Interviewer: The target is a PPC domain-containing protein, possibly just one domain of it. Where does this minibinder sit?

Target: MEYKRSGSDILVRLDKGDKIKECLTELAKAEQIQTGFVSGIGAVDQVELSYFLPEEQKYQTKKFEGSFEVLSLKGTLSIFDKKPHQHLHIILGQEDYSTIGGHLEEARVNITLELDIKVLVNLGVKRETDPDLNIQALKFQDVE

Starting binder: MYLSVVFDEKDNAKLSYQDDDGRVIRTEPLPGATIDDDEDEIYAKLSPADKKLLDKSGYQFISV

Co-folded model of the target and the binder:
């Protein structure tokens, strides 16, 4: 992983074998990012996706291996239980031009992945467990 | 300028001062404070100037 920062914007290159959430955790710690947006494009060869089942209040998870184009990677960086948290969704193109996608649990970069991170400062935002849905939801606090 | 309270690998608290873009300018120890302390107890240990910075920053507490 290599990155450069310009003000509140960070351009990131992930390399073959890098894991997306693992690298974003390292970056969030190194730059002390508490809140931000992530977007990206690239290629992955291993992906773990999930789908939230509201009636069961749990995720259904599936693993995929192959050659995938990252057509869309989008989400947020935040803090949950004082630790970096990533909430990411992904859309993957396949060799036959079909797509799969879902909530991203983790992926391994195949060739390269490029990320744009927008750091948001002084928002007073963290994640807390929502007792009704049993998910880590954003909580907005007043900044006085 | 903004302030975060950060906890190192040993769970010791430090003060991280950040510019208006969120870049870390400097870090200072907060002796005797750890992740096991309540956030209000850590806040009470801050100088009046650092309390104002933390209030402005939205009470940011993170493990690094």

Designer: The site takes in the target's R5 to S8, A28 to Q34, I79 to P84, V119 to K126 and its C-terminal tail. Every structure and outcome here is computed, and none is measured.

Interviewer: Each variant mutates the best binder so far, the parent. What happens with D21E and R23W?

Designer: The pair comes out behind in the prediction. Both loop residues still meet the target's R5 and G7 region, and tryptophan removes the like charge beside R5. Elsewhere, though, binder F7 and I35 leave target K82, and binder I62 leaves target I79. Those losses may outweigh any relief.

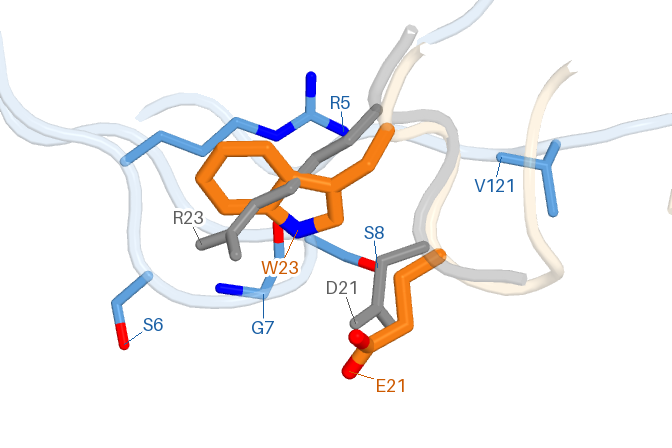
D21E and R23W near target R5, G7 and S8, with old side chains gray, new ones orange and target residues blue. These views use one predicted model apiece and draw its polar contacts as dashes; some don't hold up in repeat predictions, and the text doesn't count them.

Interviewer: And Y2M with G22L?

Designer: That falls far behind, with no reliable placement of the binder. In the parent, its first-strand Y2 rests against target V121 and N122, while loop residue G22 only brushes the target. Losing the ring or the glycine's flexibility could be responsible.

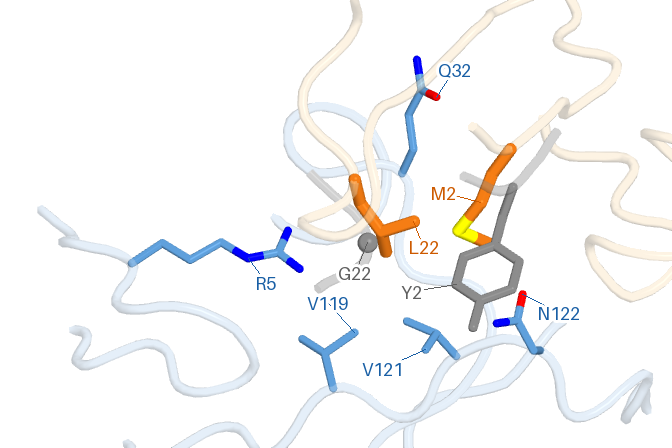
G22L and Y2M with target R5, V121 and N122.

Interviewer: What about F7W and G58K?

Designer: They come out about level, so the parent stays. Tryptophan gives up the binder's F7 contact with target K82. The lysine, replacing a glycine that hardly touched, lies along target N122 to G124 and hydrogen-bonds to N122 through its backbone. Gain and loss may cancel.

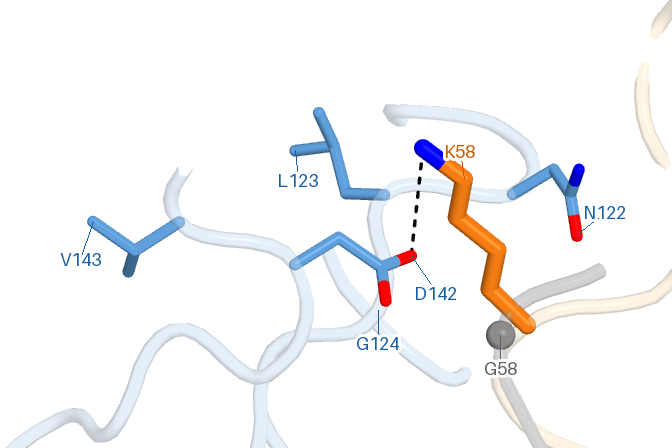
G58K beside target N122, L123 and G124.

Interviewer: How do K56R and V64A fare?

Designer: The prediction puts them behind. Position 56, in the binder's second helix, only skims target N122 with either side chain. The shorter alanine at the binder's end loses valine's contact with target Q32, and binder I35 leaves target K82. Reduced packing is a plausible cause.

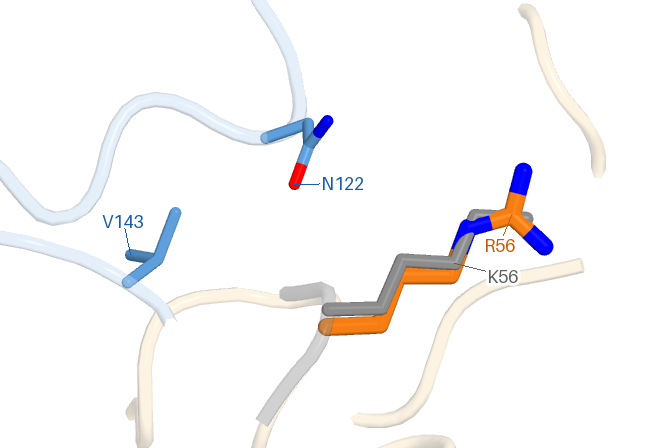
K56R near target N122 and V143.

Interviewer: S4T together with Q60T?

Designer: This variant comes out ahead and becomes the parent. Both threonines, one in the first strand and one in the terminal loop, keep the earlier hydrogen bonds to target Q34, and binder V64 gains contact with target K29. Branched threonine may steady the backbone while still offering a hydroxyl, but neither mutation can be credited alone.

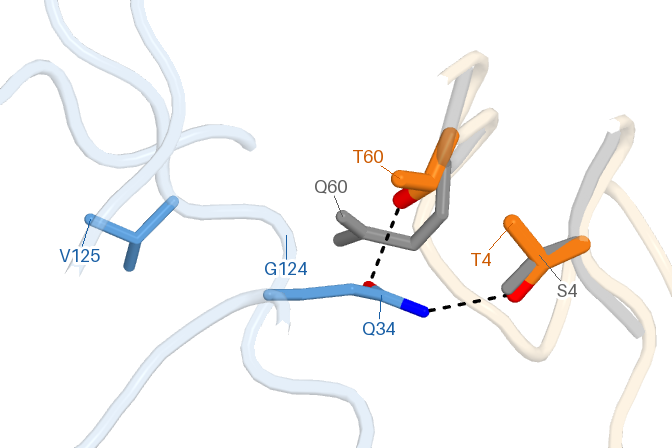
Q60T and S4T with target Q34, G124 and V125.

Interviewer: What do S16N and I62H do?

Designer: They land behind the parent. The asparagine, in the binder's second strand, keeps serine's hydrogen bond to target Q32. Histidine trades isoleucine's packing against Q32 for a hydrogen bond to target Q34 and contact with K82, while still touching I79. Binder Q18 gains hydrogen bonds and T4 loses its bond to Q34, so the polar network shifts without a net benefit.

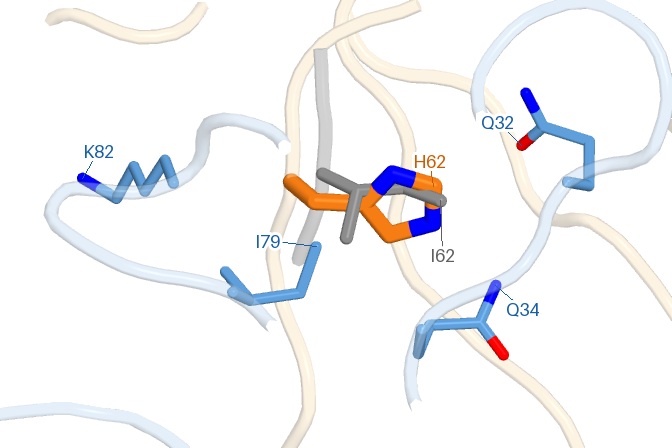
I62H among target Q32, Q34, I79 and K82.

Interviewer: And V6K with R23L?

Designer: Far behind, and the prediction cannot settle on a binding position. Binder V6 only grazed target Q32, while R23 lay against target R5 despite their shared charge. Lysine may disturb the first strand, or leucine may be a poor substitute for arginine's long, polar side chain.

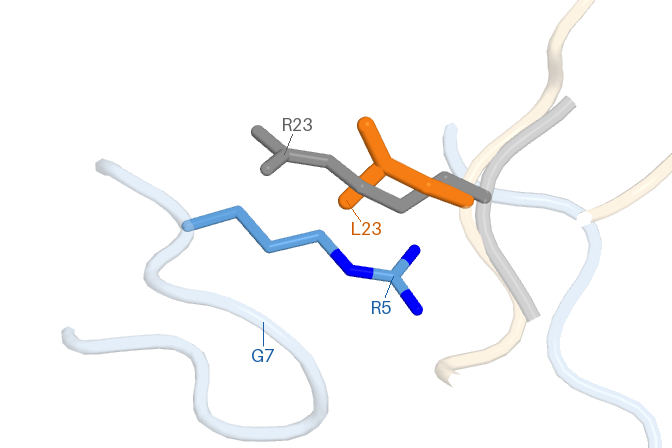
R23L beside target R5 and G7.

Interviewer: What follows from I35T and F61T?

Designer: The variant comes out behind. Both of these binder loop residues leaned on target K82. Now T35 makes a backbone hydrogen bond to it, and T61 has no consistent partner on the target. Lysine's long carbon stem may be better served by larger nonpolar neighbors.

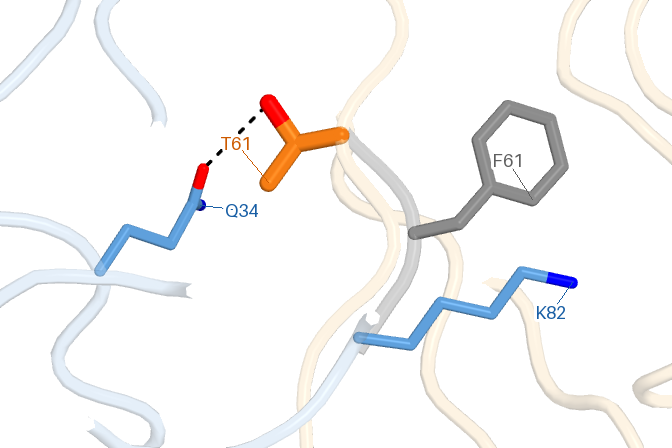
F61T near target Q34 and K82.

Interviewer: How about S16N alone?

Designer: By itself it drops far behind, leaving the binder without a dependable placement. Serine's small hydroxyl hydrogen-bonded to target Q32, and asparagine may fit that spot poorly. The contacts don't explain why the setback was milder alongside I62H.

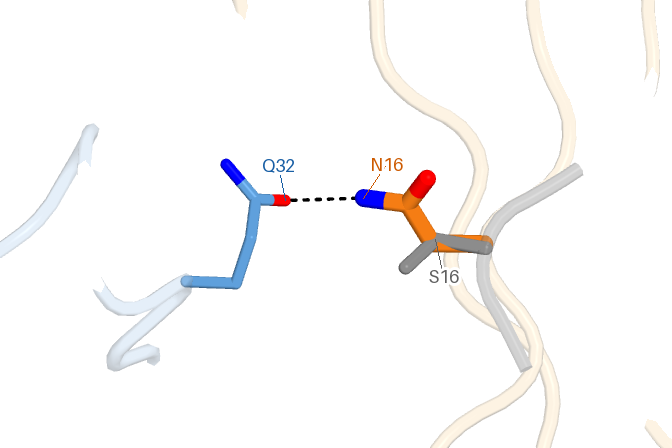
S16N with target Q32.

Interviewer: And E39M?

Designer: It trails the parent. The glutamate, in the binder's first helix, lay against target K82 and formed a salt bridge with it. Uncharged methionine makes no lasting contact, and a new backbone bond from binder I35 to K82 apparently doesn't compensate.

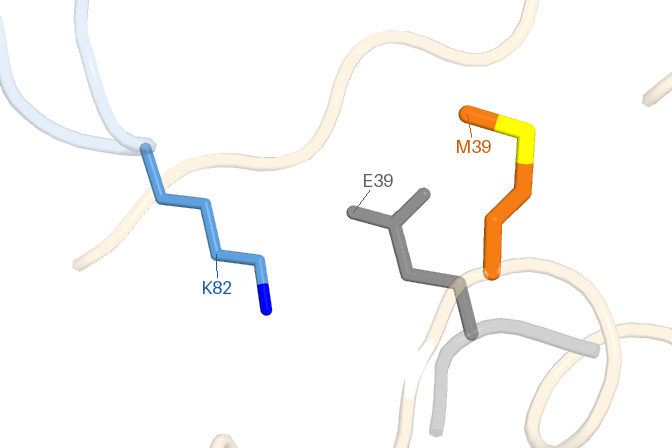
E39M near target K82.

Interviewer: What does I62M do?

Designer: It comes out ahead, giving a new parent. Isoleucine in the binder's terminal loop touched target Q32 and I79. Methionine keeps those and also reaches A28, I33 and P84. Its longer, flexible, nonpolar side chain seems to fill this largely hydrophobic patch better.

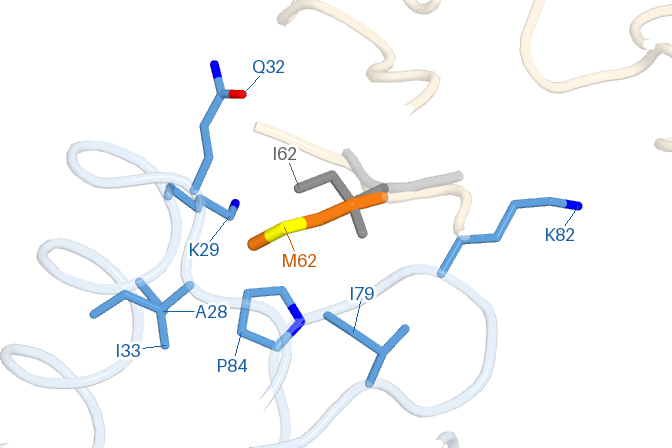
I62M among target A28, Q32, I33, I79 and P84.

Interviewer: Y2H with S57A?

Designer: The prediction places the pair ahead, and both carry forward. Histidine keeps a ring against target V121 and N122 and adds a hydrogen bond to N122. Position 57, in the second helix, remains only lightly in touch, and binder R23 loses its bond to the backbone of target R5. The histidine's bond is a plausible reason, though it isn't isolated.

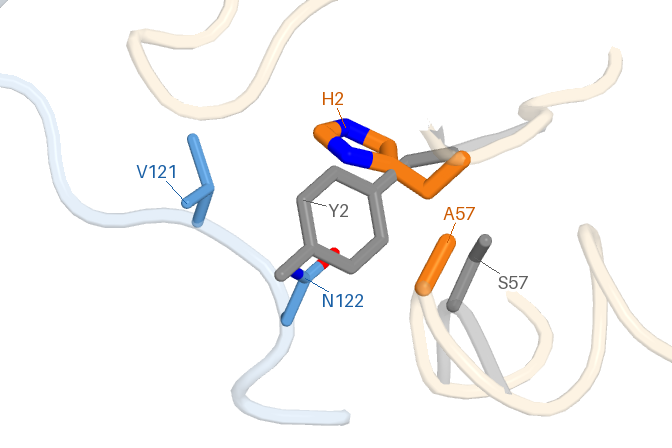
Y2H and S57A with target V121 and N122.

Interviewer: What about V6I and V24A?

Designer: They finish roughly even with the parent, which stays. The larger isoleucine now rests on target Q32, while the smaller alanine in the binder's loop nearly lets go of it. Binder V64 also leaves Q32, and F7 leaves target K82. One side chain may replace what the other gives up.

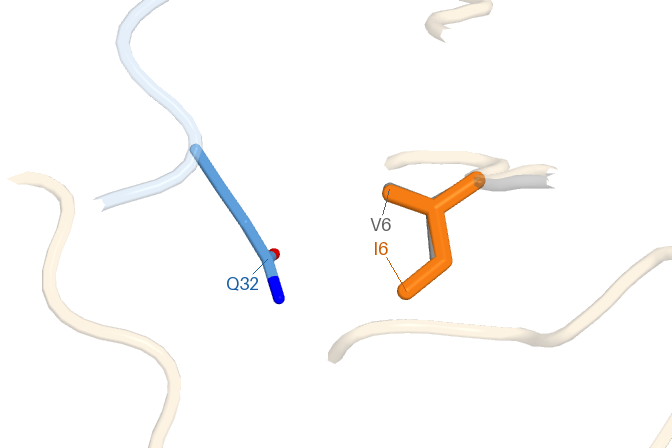
V6I beside target Q32.

Interviewer: And D21P?

Designer: That comes out far behind. The binder loop keeps its backbone bond to target R5, adds one to S8 and still touches G7, though binder F7 leaves target K82. These contacts hardly explain so large a drop. Proline may strain the loop, or the aspartate's charge may matter near R5.

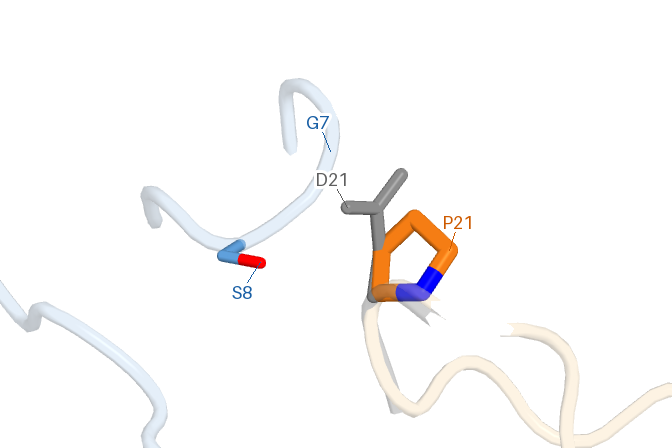
D21P beside target G7 and S8.

Interviewer: How does V24A fare with A57S?

Designer: Behind the parent. Alanine again weakens the contact with target Q32, and the restored serine only skims target N122 to G124 and Q34. Binder T4 and Q18 gain hydrogen bonds to Q34, and R23 regains its bond to target R5, apparently without making up for the lost packing.

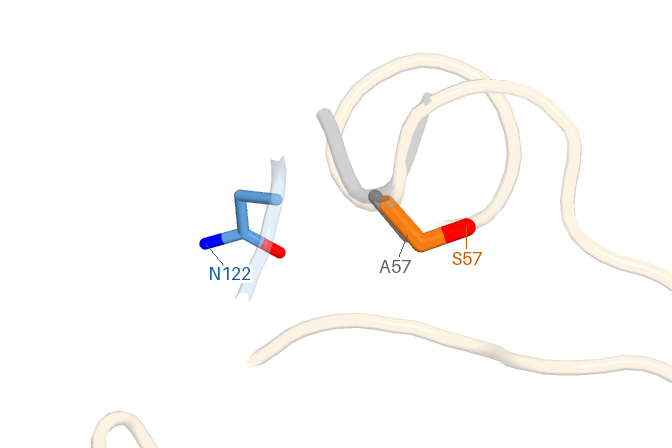
A57S near target N122.

Interviewer: And V6I with A57S?

Designer: This pairing comes out ahead and becomes the parent. Isoleucine settles against target Q32 with binder V24 still in place. S57 now forms a backbone-to-backbone hydrogen bond with target G124, and binder D55 and Y59 bond through their backbones to target E144 and Q141. Some contacts go, including binder T60's hydrogen bond to target Q34. Together, these pairings suggest that bulk around Q32 helps, although none of the mutations appears alone.

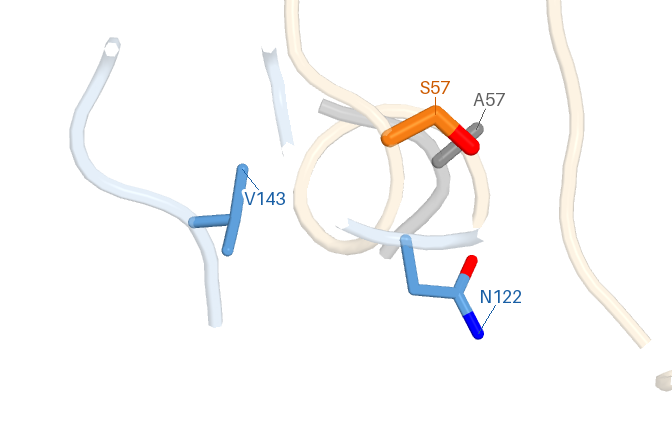
A57S with target N122 and V143.

Interviewer: What happens with D37P and S63N?

Designer: The prediction leaves them far behind. Position 63 keeps its backbone bond to target K82, while loop position 37 loses its faint contact there. Binder I35 leaves K82, E39 loses the salt bridge it makes with target K126 in this parent, and D55 loses its bond to target E144, despite gains around target Q34. Proline might reshape the approach to the first helix, but asparagine could also contribute.

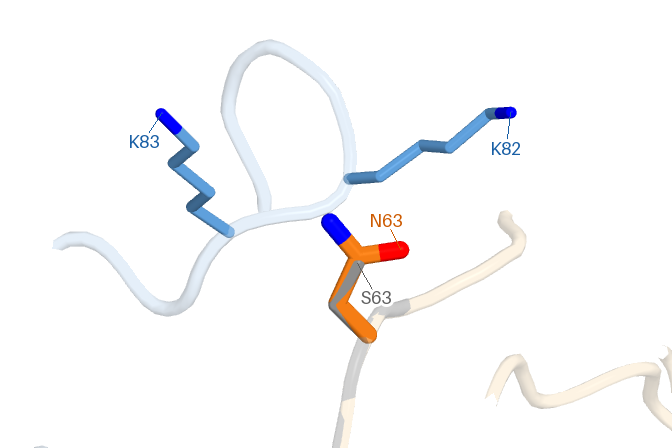
S63N beside target K82 and K83.

Interviewer: Which design is best overall?

Designer: The one carrying Y2H, S4T, V6I, Q60T and I62M, with position 57 back at serine. It comes out far ahead of the start, and its predicted interface is confident.

Final binder: MHLTVIFDEKDNAKLSYQDDDGRVIRTEPLPGATIDDDEDEIYAKLSPADKKLLDKSGYTFMSV

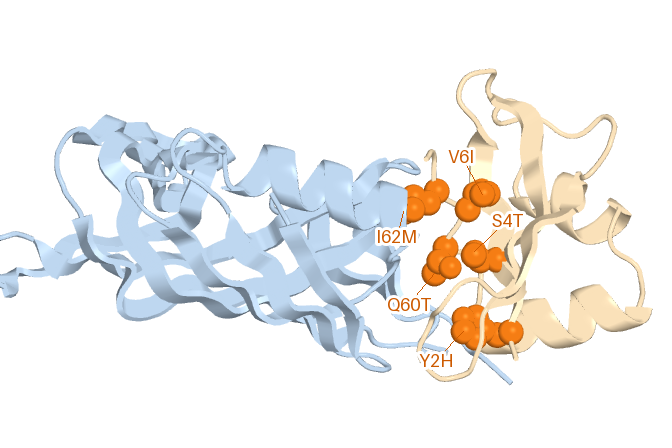
The whole final complex, with the target pale blue, the binder pale orange and side chains that differ from the start as orange spheres.

Interviewer: So what does this target want from a binder?

Designer: The predictions favor nonpolar bulk around target Q32, from binder I6, V24 and V64, with a flexible methionine at 62 extending to target I79 and P84. They favor a small hydroxyl at binder 16 for Q32, a hydrogen-bonding ring at 2 for target V121 and N122, and threonine at 4 and 60. Near target K82 they prefer hydrophobic binder residues such as F7 and I35, with an acid at 39 to pair with K82 or K126. Backbone bonds from binder 21, 55, 57, 59 and 63 complete the modelled interface.

The clearest things to avoid in the binder are asparagine at 16, proline at 21 and methionine in place of the acid at 39. Paired mutations also argue, less directly, against shrinking 24, 35, 61 or 64, replacing G22 or R23, and putting proline at 37. Extra hydrogen bonds alone don't reliably bring a variant out ahead in the prediction.